# Reviewing a minibinder for an RNA 2',3'-cyclic phosphodiesterase

A phenylalanine, flanked by basic side chains, marks the site addressed on this RNA 2',3'-cyclic phosphodiesterase from a Clostridiaceae bacterium. The binder was a helical miniprotein of 65 residues. All structures and outcomes here are model predictions, untested by experiment.

Target sequence: MRLFTAILFNDEVKDKLEKIKNTVRAYAIKGNFTLKNNLHLTLVFLGEVEQCDVDSIVKALDKVEYNKFDMTLNRLGKFSRRDGDILWLGMDKENSDLARLRKLVYRELGKLGFHQDKFTPHITLGRRVVLKEDLDSIQTNEISTRVDRISLMLSERVDNVLTYTEIYSKNLH

Starting binder: MTKEEALEEFAYYARRYAEVKDSDPEEARRLMVILSRLFFEYRRLEGNPYIDWEDFDELFEEVLR

Structure prediction before any mutation:
Amino acid sequence: MRLFTAILFNDEVKDKLEKIKNTVRAYAIKGNFTLKNNLHLTLVFLGEVEQCDVDSIVKALDKVEYNKFDMTLNRLGKFSRRDGDILWLGMDKENSDLARLRKLVYRELGKLGFHQDKFTPHITLGRRVVLKEDLDSIQTNEISTRVDRISLMLSERVDNVLTYTEIYSKNLH
Amino acid sequence: MTKEEALEEFAYYARRYAEVKDSDPEEARRLMVILSRLFFEYRRLEGNPYIDWEDFDELFEEVLR
């Protein structure tokens, strides 16, 4: 099973993210833009997981205890690739609650052998993107959202459509 | 292991996966576990924090070109 842990967004926040994605798309010569229902913030990549190990991951996530918090998404970024850029929305400054929450998730999953040394919070908006203007010329509104749970996600293709399914969630306090 | 060695091993197992994916589902699943671990190690050694399943798929396609 292709698994990862993530923060998901409610429909109101996804609508705001979709608007930012569409603003960026208007400046794109080409690109593959993330489906609205696939917008997420990855916490820990789990790789290919045997189905018999899923219960251990669920139990590890259940040990994570943290309060709900707010975060602000306010910075467009990119990673360069051979075939175009990966464009994302993130933050200009570290959110200490998000960093602490991610460290707790990383610690509990690390006991099972899942390791990820670095964390750059980002929401992928598109891949293989070629912009007709500099990224810095694109203005977007801030998005504030409440983080109230962590999710265990299954990545699969259903009829060749990339589909993320929440198979478990842990509520924050 | 070095970053270059991790990528070379990833490329080797990617080719093996491509050879068996339609004919031996059990071996393909075993190879995918190896591939996801090598991908993780490669990105860790590179110092690149961008790790997800789409990034895996892009690297997989790249090494098979």

In the starting model, the binder's helix 2, the following loop and helix 3 gathered around target F45. Each candidate carried mutations in the binder and was compared with the baseline, the best design up to that point.

## F39->R

F39->R, in helix 2, made predicted binding much weaker. The phenylalanine had rested against target F45, and with arginine the complex could not be modelled reliably. A charge probably suited this nonpolar spot poorly.

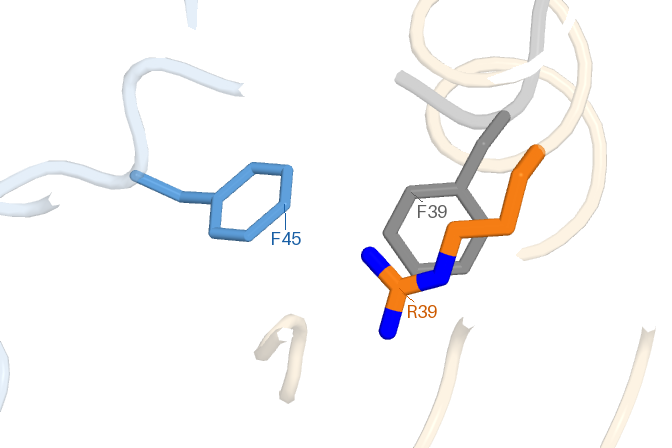
F39->R beside target F45, with the old side chain gray, the new one orange and target residues blue. Dashes in these pictures mark polar contacts in a single prediction; a bond that most other predictions lack is treated as absent in the text.

## F40->L, F56->E and E62->W

The calculation disfavored F40->L, F56->E and E62->W together. In helix 2, L40 kept target F45 but lost target H115 and Q116. In helix 3, E56 gave up a glancing contact with target R2, and W62 replaced a salt bridge to target R82 with packing. Any of these could have been responsible.

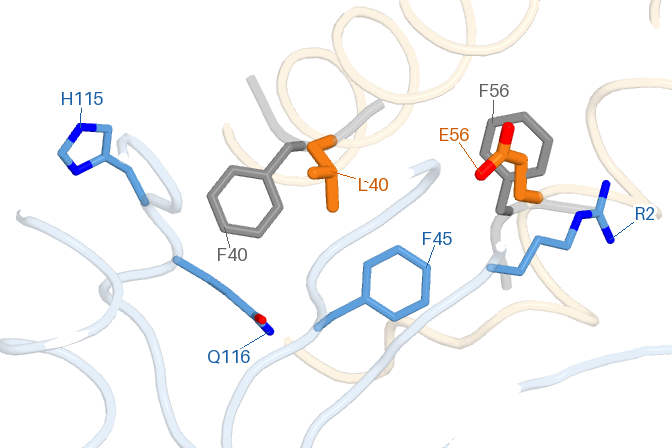
F40->L and F56->E with target R2, F45, H115 and Q116.

## R44->Y

R44->Y, in helix 2, left predicted binding essentially unchanged. Both side chains only grazed target D117, consistent with a peripheral position, although binder F40 lost its contact with target F45.

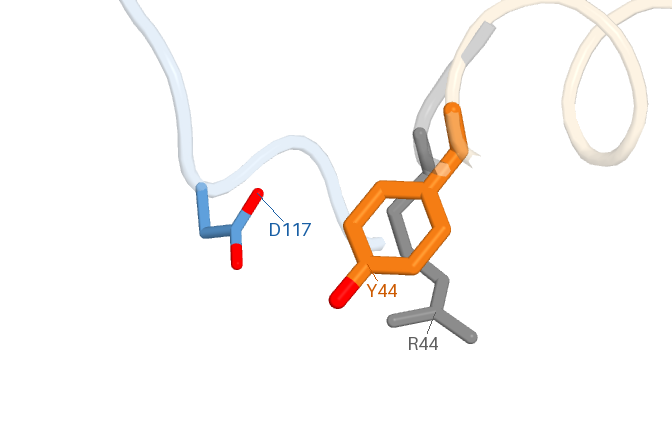
R44->Y near target D117.

## F39->L, E58->A and R65->A

Combining F39->L, E58->A and R65->A was expected to hurt. Leucine did not maintain the contact with target F45. The alanines, in helix 3 and the tail, removed salt bridges to target R127 and D83 respectively. Lost packing and lost charge pairing were both plausible causes.

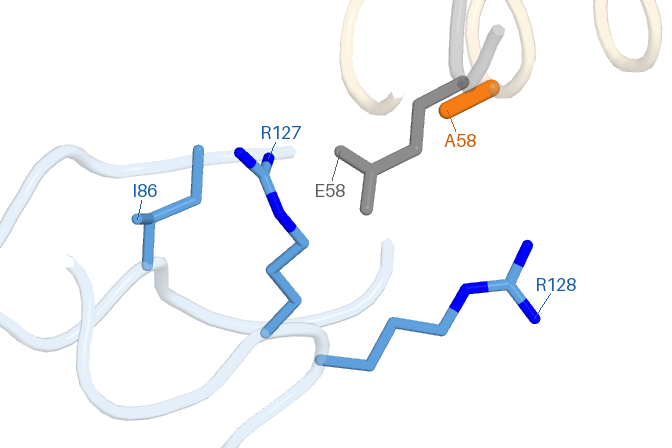
E58->A with target I86, R127 and R128.

## F40->I, Y50->H and I51->P

With F40->I, Y50->H and I51->P, predicted binding was much stronger. I40 and the loop residue P51 both stayed against target F45. H50 kept tyrosine's contacts with target F79 and H122 and added a hydrogen bond to target T120. Binder W53 also reached target F4, and binder D57 paired with target R157. Proline may have stiffened the loop, but no single mutation could be credited. This became the baseline.

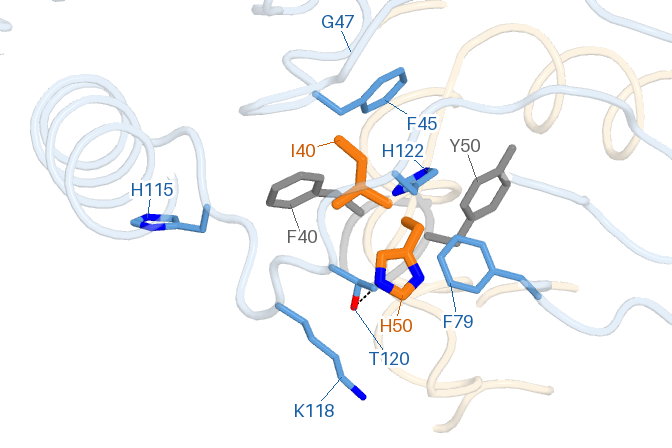
Y50->H and F40->I with target F45, G47, F79, H115, K118, T120 and H122.

## S36->T

The calculation was indifferent to S36->T in helix 2. Threonine, like serine, lay against target G47 and E48 and hydrogen-bonded to the E48 backbone, so the extra methyl group apparently added little. The baseline kept serine.

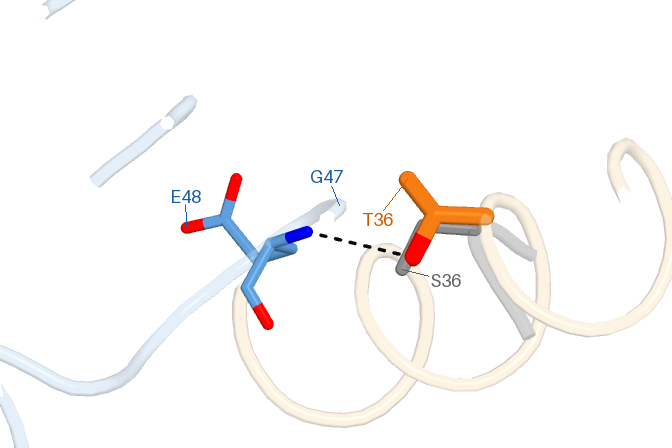
S36->T with target G47 and E48.

## R43->Y, D55->N and E58->R

R43->Y, D55->N and E58->R weakened predicted binding. Y43, in helix 2, removed a positive charge near target R81 but found no lasting partner. In helix 3, N55 traded a salt bridge with target R81 for a hydrogen bond to target R127. R58 put a positive charge beside target R128, formerly the glutamate's partner, making repulsion a likely contributor.

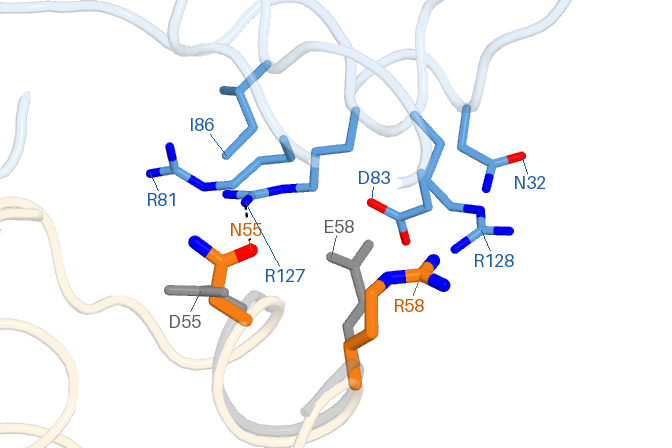
E58->R and D55->N with target N32, R81, D83, I86, R127 and R128.

## D55->N

Alone, D55->N made no appreciable difference to predicted binding and was not kept. Asparagine lost the salt bridge and merely brushed target R81, I86 and R127. That bridge therefore seemed dispensable, pointing to R43->Y or E58->R as the previous candidate's problem.

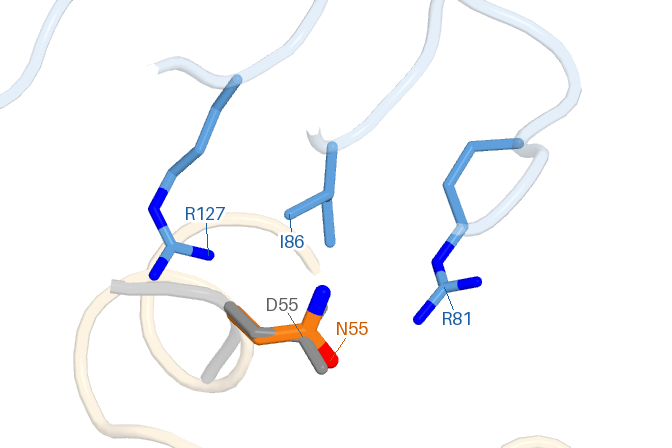
D55->N with target R81, I86 and R127.

## R29->E

R29->E, in helix 2, was favored by the calculation. It removed a salt bridge with target E50 and set the new glutamate against target E48, a like charge. The contacts did not explain the gain, but E29 entered the baseline.

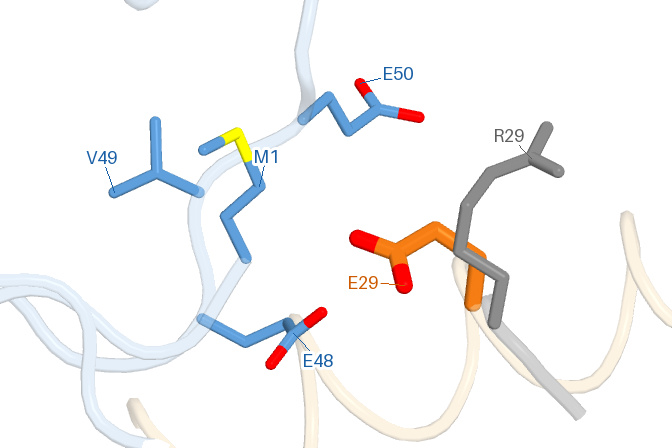
R29->E with target M1, E48, V49 and E50.

## M32->L, N48->D and W53->Y

Predicted binding was far weaker with M32->L, N48->D and W53->Y. L32 still touched target E48, and D48, in the loop, gained a salt bridge to target R81. In helix 3, Y53 kept most of tryptophan's neighbors and added a hydrogen bond to the target G47 backbone, but lost target E48. The smaller ring may have filled this space less well, though it was not tested alone.

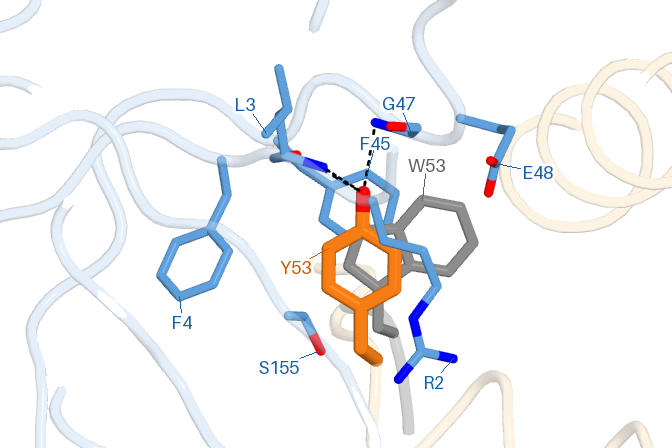
W53->Y with target R2, L3, F4, F45, G47, E48 and S155.

## S36->T, N48->A and L59->F

Together, S36->T, N48->A and L59->F were expected to help. T36 kept the hydrogen bond to the target E48 backbone, A48 only skimmed target K118, and position 59 in helix 3 remained without a stable target contact. The loop shifted, however: binder P49 moved onto target F79, and binder H50 exchanged its hydrogen bond to target T120 for one to the target T42 backbone. Since S36->T had been neutral earlier, the other mutations may have acted indirectly. All three joined the baseline.

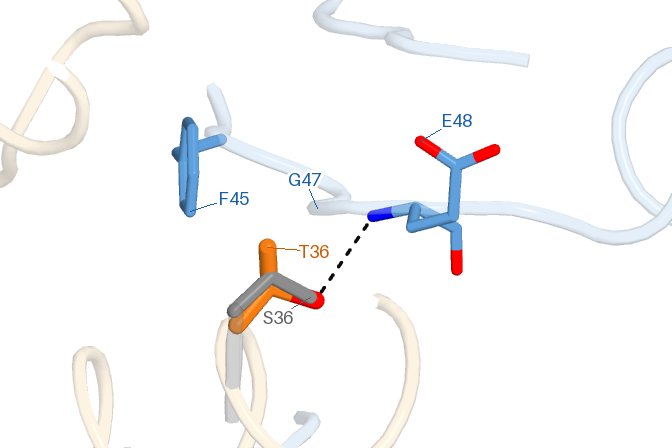
S36->T with target F45, G47 and E48.

## R44->A

R44->A was disfavored by the calculation. Arginine had made only marginal contact with target H115 and Q116, and alanine made none that lasted. Binder F39 also lost target F45. Because tyrosine had been tolerated earlier, a large side chain here may have supported the local arrangement.

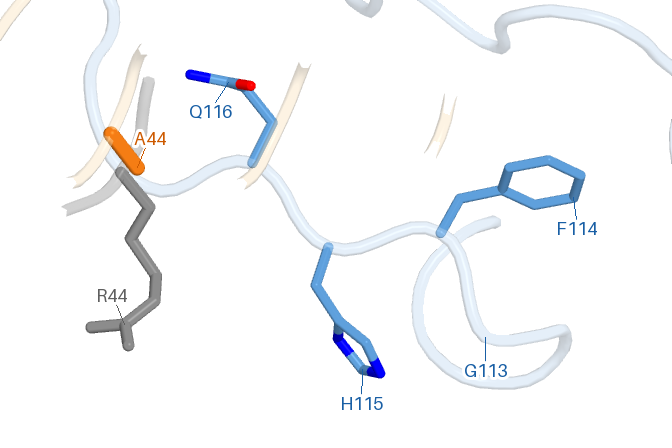
R44->A with target G113, F114, H115 and Q116.

## F39->Y, R44->I and E61->D

The set F39->Y, R44->I and E61->D gave weaker predicted binding. Y39 still met target F45, I44 lost arginine's light contacts, and position 61 in helix 3 stayed unengaged. Binder H50 lost its hydrogen bond to target T42, but no individual cause stood out.

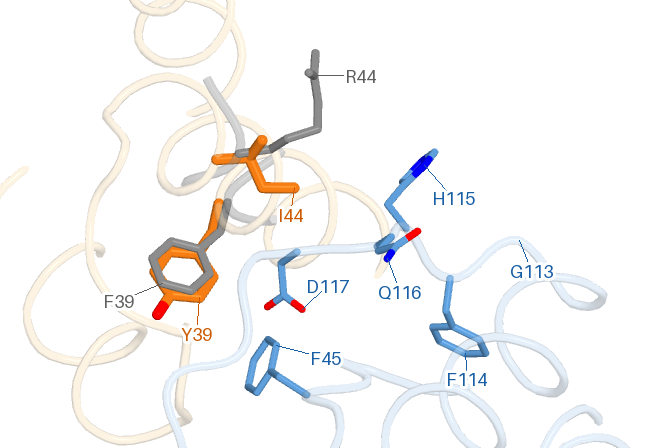
R44->I and F39->Y with target F45, G113, F114, H115, Q116 and D117.

## R44->Y, A48->V and P49->Q

R44->Y, A48->V and P49->Q were expected to hurt considerably. Y44 and V48 hardly engaged the target, while Q49 gave up proline's contact with target F79. Binder H50 came away from target T42, and binder D55 from target R127. With R44->Y previously neutral, a disturbed loop was the likelier explanation.

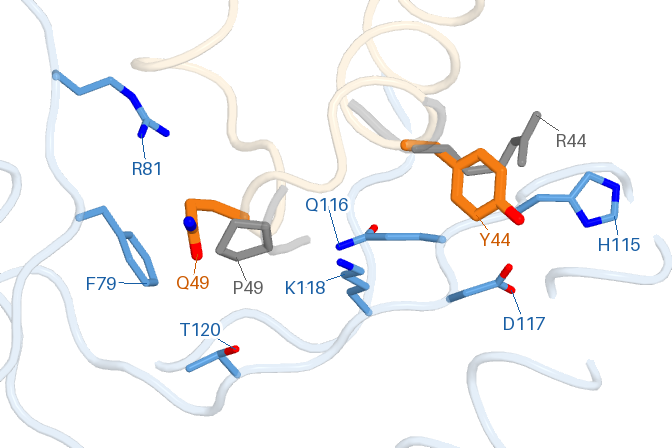
P49->Q and R44->Y with target F79, R81, H115, Q116, D117, K118 and T120.

## R44->Q, H50->I and P51->V

The calculation strongly disfavored R44->Q, H50->I and P51->V. Q44 remained peripheral. I50, whose side chain cannot hydrogen-bond, left target T42, F119 and T120 for target F45 and Q116, while V51 moved from target F45 to target F79 and I86. The loop had apparently lost its seating, and the new hydrophobic contacts did not compensate.

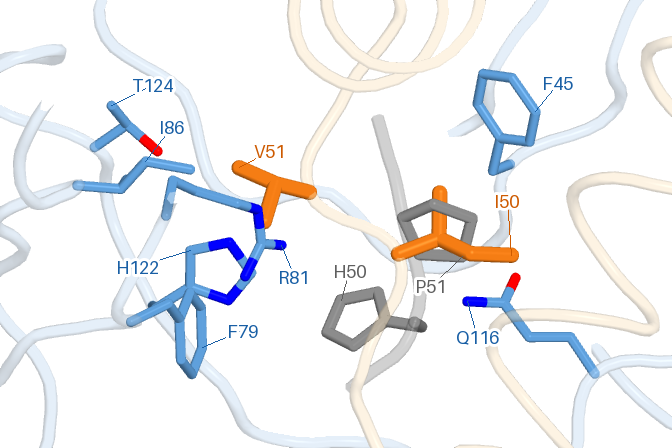
H50->I and P51->V with target F45, F79, R81, I86, Q116, H122 and T124.

## I40->K, W53->Y and D57->E

Predicted binding fell sharply with I40->K, W53->Y and D57->E. K40 hydrogen-bonded to target Y106 and the backbone of target F45 and H115. Y53 again lost target E48, and E57 added target R157 to its pairing with target R2. Shielding lysine's charge from water, or shrinking the ring, may have cost more than these polar contacts returned.

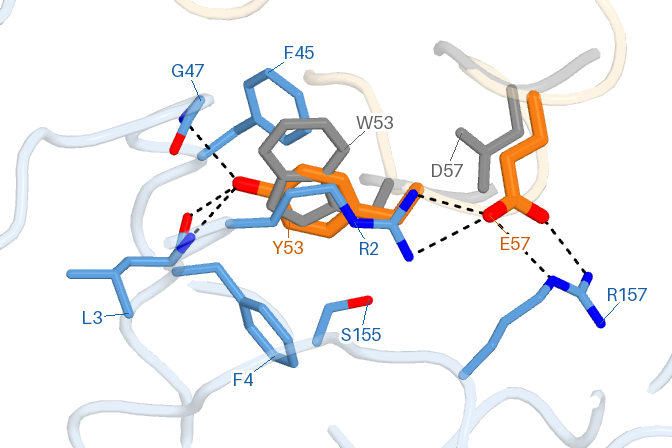
W53->Y and D57->E with target R2, L3, F4, F45, G47, S155 and R157.

## W53->R, D57->L and E61->L

W53->R, D57->L and E61->L, all in helix 3, made predicted binding far weaker. No dependable model of the complex emerged, so new contacts could not be read. The mutations removed the broadly packed tryptophan and the acidic partner of target R2, and probably brought a positive charge near that arginine.

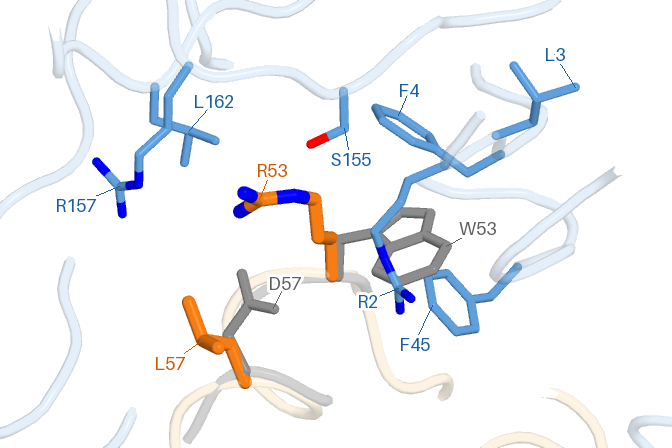
W53->R and D57->L with target R2, L3, F4, F45, S155, R157 and L162.

## The resulting design

The best design carried R29->E, S36->T, F40->I, N48->A, Y50->H, I51->P and L59->F. Its interface was confidently modelled, and its predicted binding was much stronger than that of the starting binder.

Final binder: MTKEEALEEFAYYARRYAEVKDSDPEEAERLMVILTRLFIEYRRLEGAPHPDWEDFDEFFEEVLR

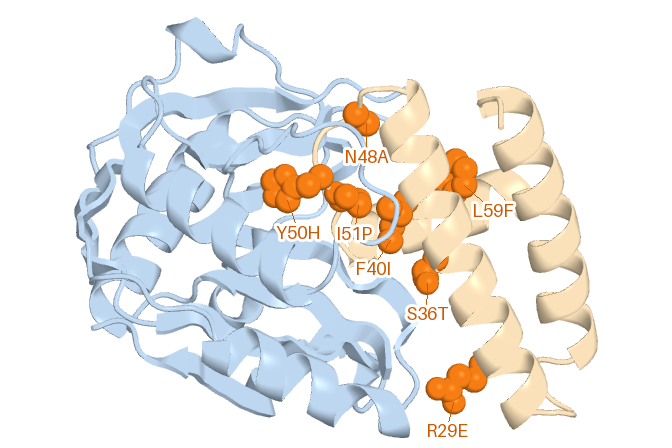
The final complex, with the target pale blue, the binder pale orange and side chains differing from the start as orange spheres.

## What the target wants

The predictions favored nonpolar packing around target F45, supplied by binder F39, I40, P51 and W53. Tryptophan at binder position 53 spanned target R2, F4, G47, E48 and S155 and hydrogen-bonded to the target L3 backbone. Every candidate replacing it was strongly disfavored, although all carried other mutations.

In the binder loop, the favored arrangement put P49 against target F79 and let H50 hydrogen-bond to the target T42 backbone. Serine or threonine at binder position 36 served the target E48 backbone. Acidic side chains at binder positions 52, 57 and 58 complemented target R127 and R2, and glutamate was preferred to arginine at position 29 for unclear reasons.

The calculations argued against arginine at binder position 39 and alanine at 44. Less directly, they discouraged positive charges at 40, 53 and 58 and replacement of the loop's prolines or histidine. Extra hydrogen bonds and salt bridges alone were a poor guide to predicted binding.